A nanobody against an actinomycete DUF3887 domain-containing protein

The target, a DUF3887 domain-containing protein from Actinomycetes: MAPVSTDKLPEISDKLIRHISQGEEAEAVEMLDPHVREDLPWSVIVDVWTSILTDFGELQEITDQTIVPIKGDRNAASASEALSTKSTGTSVVVSTLNHEAGELMSRIAVSREGTVVGVLFLTPDATDYPF

The starting nanobody: EVQLVESGGGLVQPGGSLTLSCAASGFTVSSYLMAWYRQAPGKKRELVAYIAPGGNIYYMKSVKGRFTISRDNAKNSVYLQMNSLRAEDTAVYYCAAMFPYHLKLYWGQGTLVTVSS

Computed backbone of the complex, before any changes:
Amino acid sequence: MAPVSTDKLPEISDKLIRHISQGEEAEAVEMLDPHVREDLPWSVIVDVWTSILTDFGELQEITDQTIVPIKGDRNAASASEALSTKSTGTSVVVSTLNHEAGELMSRIAVSREGTVVGVLFLTPDATDYPF
Amino acid sequence: EVQLVESGGGLVQPGGSLTLSCAASGFTVSSYLMAWYRQAPGKKRELVAYIAPGGNIYYMKSVKGRFTISRDNAKNSVYLQMNSLRAEDTAVYYCAAMFPYHLKLYWGQGTLVTVSS
């Protein structure tokens, strides 16, 4: 399989976040690596996003996207760490999510094959996160 | 710092019951989505149940009505009461925790449940 072009990474991140925000289950789940699908069924994703809607309101805009190499998680002895360490050449798309009542940072880890292997939504004051 | 320790697994006959426990340290269980997953030999890991910080509870279809998830904030622990056990419930059961807004799980080491006559 040819590696996904770096130019496509922001589009992958944007699509996933918008599918989640719009409740588009089939579209969102298809973007996820199979191990992520096993660990994060749609019901978990919906409950997390509902918490975001409660605290920050509706998503209005995704801005300020940057791409960084993934860093390792020092404490991981889990399936999530196994996915991260298997993903040599994995990139993280960092975005600002502008909501009605504030901002969040998203970090979407994308494998060389173009599948999503990690998803984080962080408050602006977060200082410690796994990737 | 985050640590999850499962206990209570063992060998049980079909129709029997077990209670699994998950003792947490490094965080408060009431502030996280807490979940039980299981993985049978040769199968993919699957979500069994979760309890969200707001109190919402989910059960997979095959265990609904037989399993009960609960938490005890004073003991910083989460439980899975498993009743009417069946051979297909045989698996390693994992406790998992998710920080608010993260879509990443922190896992325990697992506890084996074997349902066999």

The site on the target combines a largely helical stretch from Glu38 to Phe56, a strand from Val119 to Leu122, and the loop that follows. Residues are numbered sequentially along each chain, not by an antibody scheme. Every structure and outcome here comes from prediction rather than measurement. Each round alters the baseline, the best design so far, and is compared with it.

Round 1. Arginine in place of Tyr101, in the binder's CDR3, ranks worse than the starting design. A flexible cation replaces an aromatic ring, but neither design is placed reliably on the target, so contacts cannot explain the result.

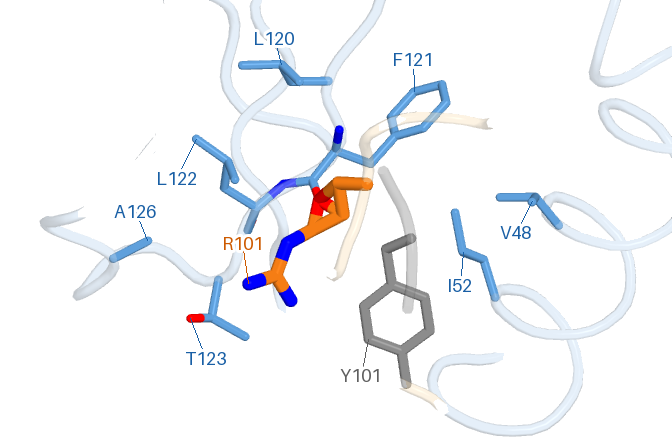
Arginine (orange) in place of Tyr101 (gray), with target residues including Ile52, Phe121 and Thr123 in blue. The close-ups each come from a single predicted structure, whose polar contacts are dashed; some don't hold up in repeat predictions, and the text doesn't count them.

Round 2. Valine in place of Tyr101 also scores below the baseline. The binding mode remains uncertain with this small, branched side chain, and tyrosine stays.

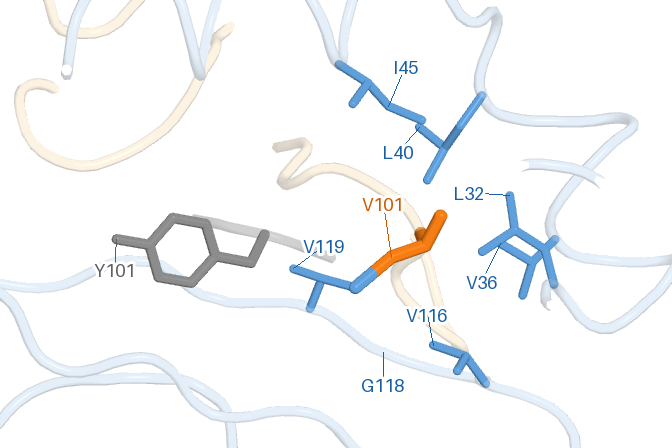
Valine in place of Tyr101, with the old binder laid onto the new pose near target Leu40, Ile45 and Val119.

Round 3. Tryptophan in place of Tyr50, in CDR2, gives a predicted loss. The substitution enlarges the ring and removes a hydroxyl, but there is no dependable complex in which to judge either change.

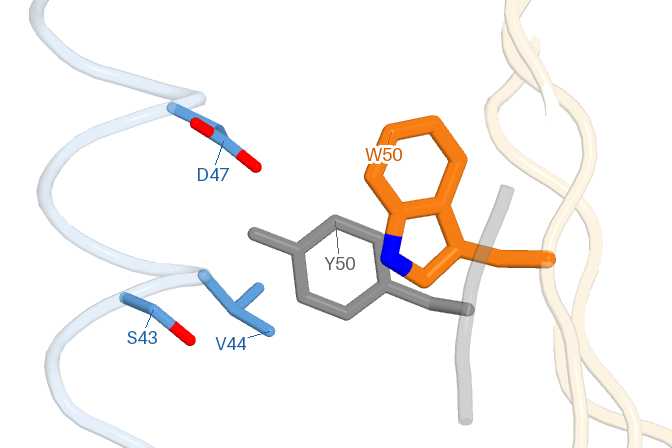
Tryptophan in place of Tyr50, with target Ser43, Val44 and Asp47.

Round 4. Leucine in place of Tyr58, in CDR2, ranks better and enters the baseline. The nanobody now adopts a well-defined pose, although Leu58 only grazes target Ser43. So slight a contact does not explain the gain.

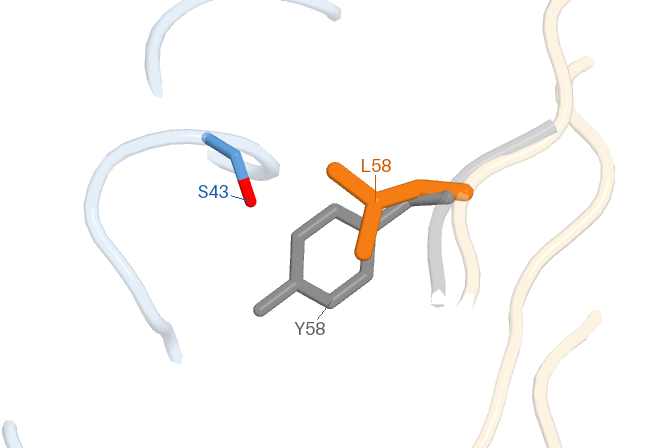
Leucine in place of Tyr58, beside target Ser43.

Round 5. Methionine in place of Leu103, in CDR3, ranks about level. Both side chains nestle against target Ile45, Val48, Val119 and Phe121, and both residues form a main-chain hydrogen bond with Val119. Methionine also reaches target Ile20, but leucine apparently fills this hydrophobic pocket well enough, and is retained.

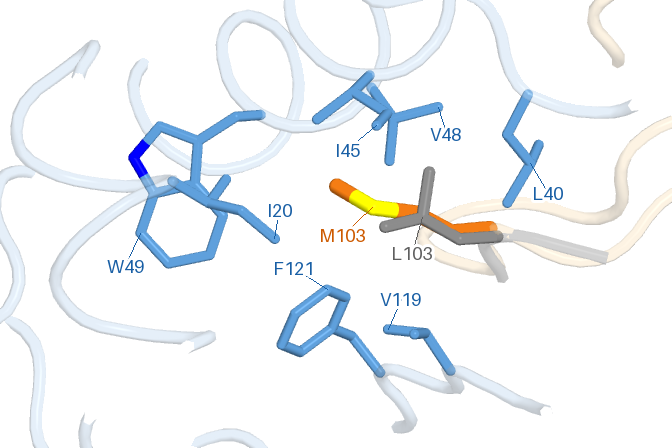
Methionine in place of Leu103, among target Ile20, Ile45, Val48, Val119 and Phe121.

Round 6. Leucine in place of Met98, in CDR3, leaves the ranking essentially unchanged. Contact shifts from target Val44 to Val48, plausibly an even trade between nonpolar neighbours on the helix. Methionine stays.

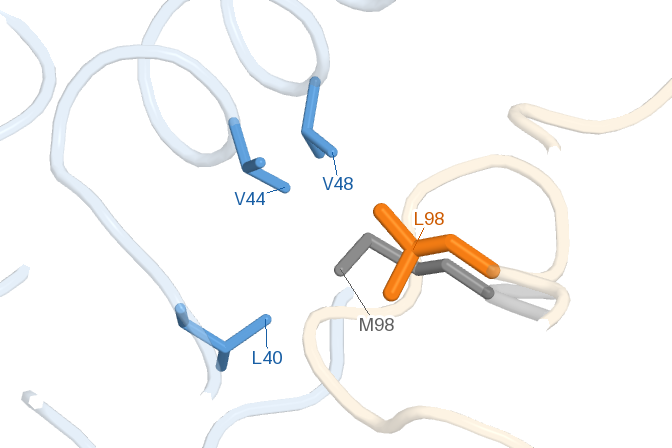
Leucine in place of Met98, with target Leu40, Val44 and Val48.

Round 7. Glycine in place of Tyr101 brings a large predicted loss. In the baseline, tyrosine lies against target Ser51, Ile52, Phe56, Phe121 and Thr123, hydrogen-bonds to Asp55, and pairs its backbone with that of Phe121. Glycine leaves no reliable pose, suggesting that the ring anchors CDR3 between helix and strand.

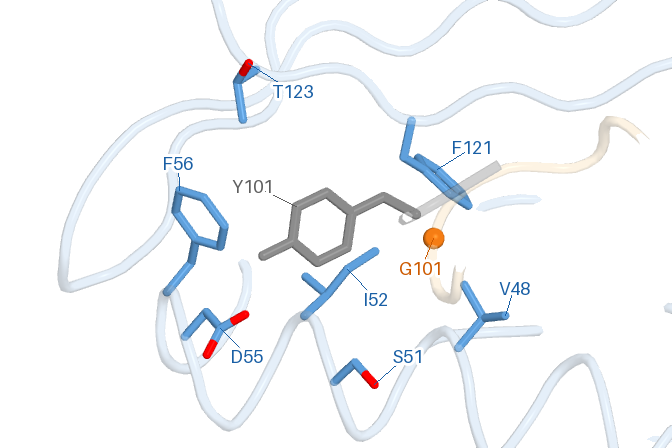
Glycine in place of Tyr101, laid onto the earlier pose, with target Ile52, Asp55, Phe56 and Phe121.

Round 8. Glycine in place of both Leu58 and CDR3's Lys104 scores far below the baseline. The pair removes leucine's faint contact with target Ser43, along with lysine's salt bridge to target Asp73 and packing against Pro130, and the pose becomes uncertain. Lost contacts or added flexibility may be responsible, but neither substitution can be singled out.

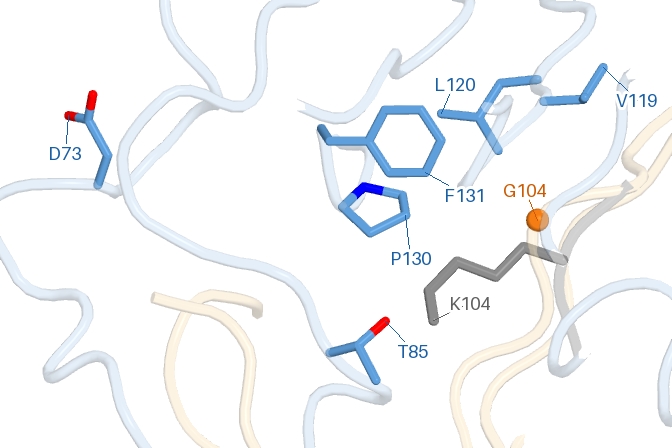
Glycine in place of Lys104, with target Asp73, Leu120 and Pro130.

Round 9. Asparagine in place of Ala52, in CDR2, ranks far better and is carried forward. Alanine has no persistent partner, whereas asparagine rests against target Asp47 and hydrogen-bonds to it. Binder Leu33 now meets Asp47 too. An amide donor suits a carboxylate, which probably underlies the gain.

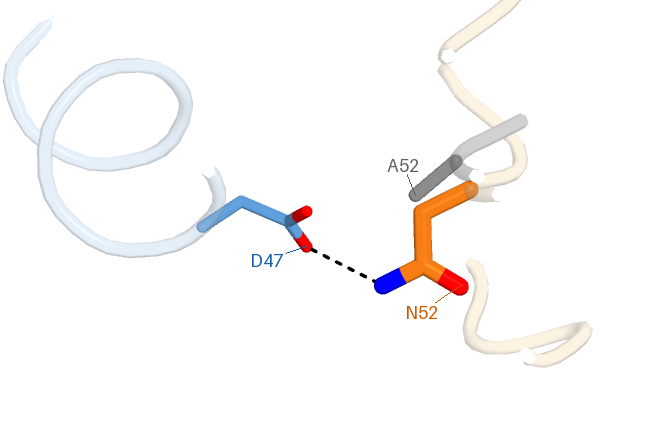
Asparagine in place of Ala52, beside target Asp47.

Round 10. With threonine in place of Tyr50, the design ranks far worse. Tyrosine covers target Val44 and Asp47 and hydrogen-bonds to the latter, while the variant has no settled placement. Threonine keeps a hydroxyl but is probably too short to do either job.

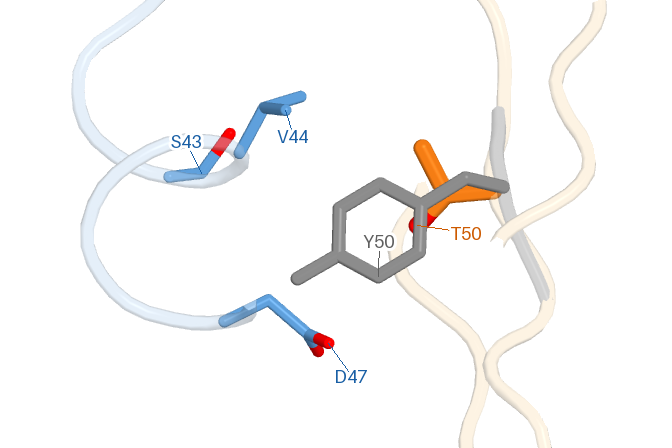
Threonine in place of Tyr50, laid onto the earlier pose, with target Ser43, Val44 and Asp47.

Round 11. Lysine in place of Leu33, in CDR1, produces a large predicted loss. Leucine leans on target Asp47, and with lysine the complex is no longer well defined. Despite the opposite charge nearby, lysine may be costly to bury or may disturb the packing around the aspartate.

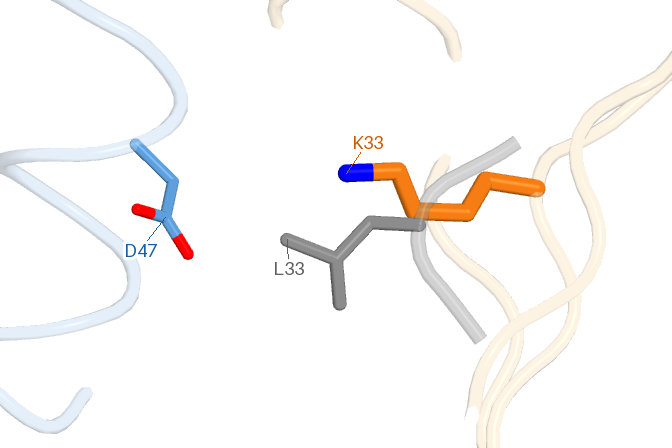
Lysine in place of Leu33, with target Asp47.

Round 12. Valine in place of His102, in CDR3, ranks worse. Histidine lies across target Leu120 and Leu122, whereas valine merely brushes these and Phe121. The smaller side chain seems to cover too little of the strand, even though it is more hydrophobic.

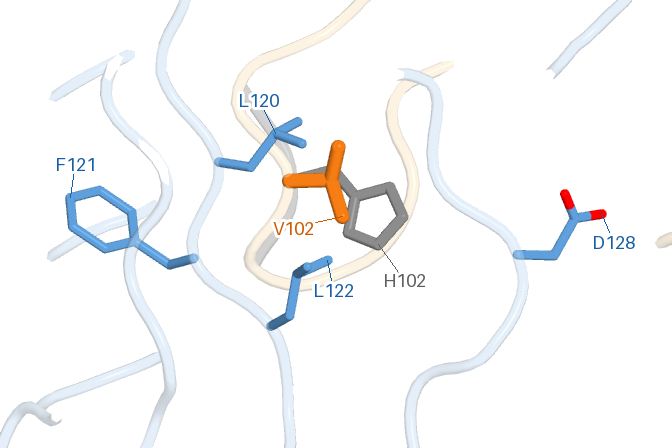
Valine in place of His102, with target Leu120, Phe121 and Leu122.

Round 13. Lysine in place of Phe99 and tryptophan in place of His102 together give a large predicted gain, and both join the baseline. Neither residue at binder position 99 makes a lasting target contact. Tryptophan keeps the contacts with target Leu120 and Leu122 and extends to Tyr129 and Pro130, while binder Met98 picks up target Val48. The broader ring is a plausible cause, but its contribution cannot be separated from that of lysine.

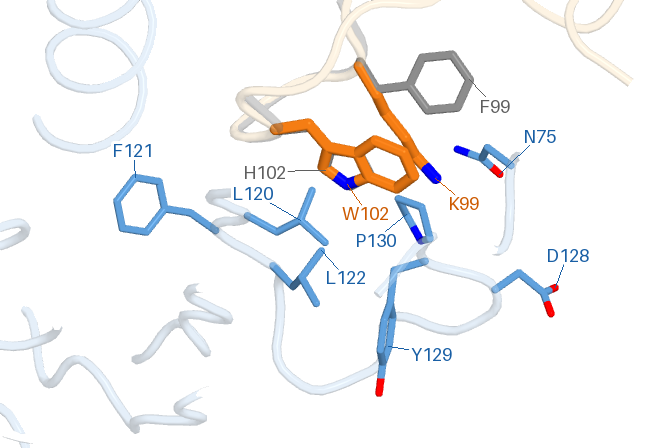
Tryptophan in place of His102 and lysine in place of Phe99, with target Leu120, Leu122, Tyr129 and Pro130.

Round 14. Tryptophan in place of Tyr101 scores below the baseline. It preserves the backbone pairing and much of the packing, reaches the target's Leu104, and hydrogen-bonds to target Ser51, but loses contact with Asp55. The bond from tyrosine's hydroxyl to that carboxylate may be worth more than the added bulk.

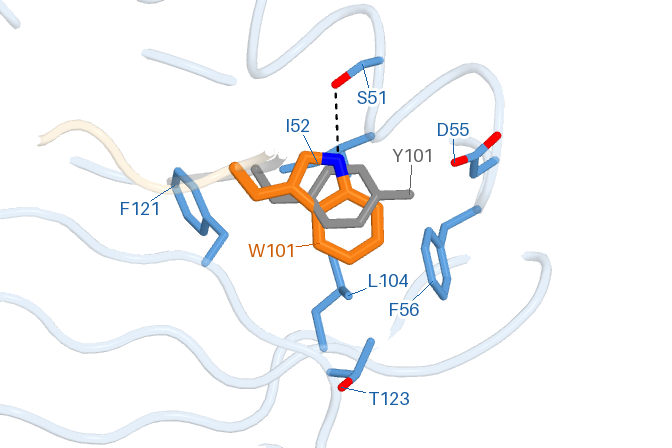
Tryptophan in place of Tyr101, among target Ser51, Asp55, Phe56, Leu104 and Phe121.

Round 15. Isoleucine in place of Met98 makes no appreciable difference to the ranking and is not kept. Methionine sits against target Val44 and Val48, while isoleucine only skims these and Leu40. As with leucine earlier, the exact nonpolar shape appears to matter little.

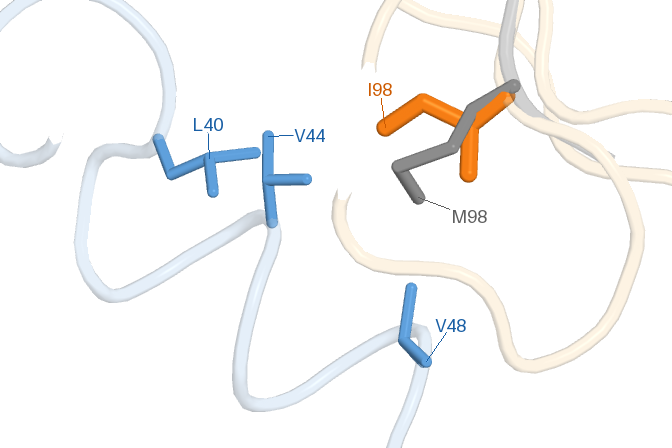
Isoleucine in place of Met98, with target Leu40, Val44 and Val48.

Round 16. Tryptophan in place of Pro100, in CDR3, ranks far worse. Proline has only a glancing contact with target Phe121, whereas tryptophan presses on Asp47, Val48 and Ser51. However, binder Leu33 and Asn52 lose their packing against target Asp47, and binder Met98 loses target Val48. The bulky ring probably displaces these neighbours, and the loop may also miss proline's rigidity.

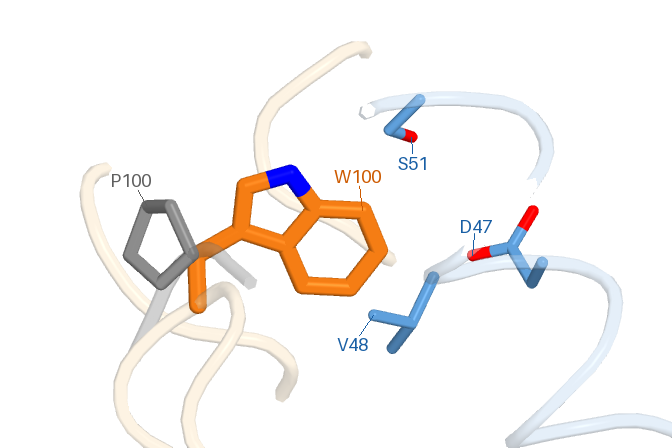
Tryptophan in place of Pro100, with target Asp47, Val48 and Ser51.

The best design is that of round 13, carrying Asn52, Leu58, Lys99 and Trp102. It ranks far better than the start and has a confidently predicted interface.

Its sequence: EVQLVESGGGLVQPGGSLTLSCAASGFTVSSYLMAWYRQAPGKKRELVAYINPGGNILYMKSVKGRFTISRDNAKNSVYLQMNSLRAEDTAVYYCAAMKPYWLKLYWGQGTLVTVSS

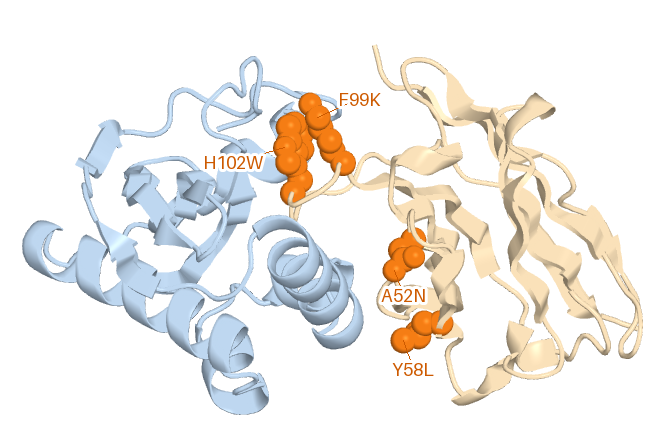
The final complex, with the target pale blue, the binder pale orange and side chains that differ from the start as orange spheres.

Against this target, the predictions favor a CDR3 that pairs its backbone with the strand at Val119 and Phe121 and covers the nonpolar surface around it. In the binder, that means tyrosine at 101, reaching target Asp55, and leucine or methionine at 103. A broad ring appears to suit 102, although tryptophan is tested only alongside Lys99. Position 98 accepts methionine, leucine or isoleucine.

On the helix, the preferred arrangement surrounds target Asp47 with hydrogen bonds from binder Tyr50 and Asn52 and packing from Leu33. Leucine is preferred to tyrosine at the peripheral position 58. The binder's framework residues Tyr37, Arg45 and Trp107 engage target Asp39 in the model, though no round tests them.

The predictions disfavor replacing the binder's Tyr50 or Tyr101, even with tryptophan, as well as lysine at 33, valine at 102, tryptophan at 100, and glycines at 58 and 104 together. New contacts appear most useful when they leave the existing ones intact.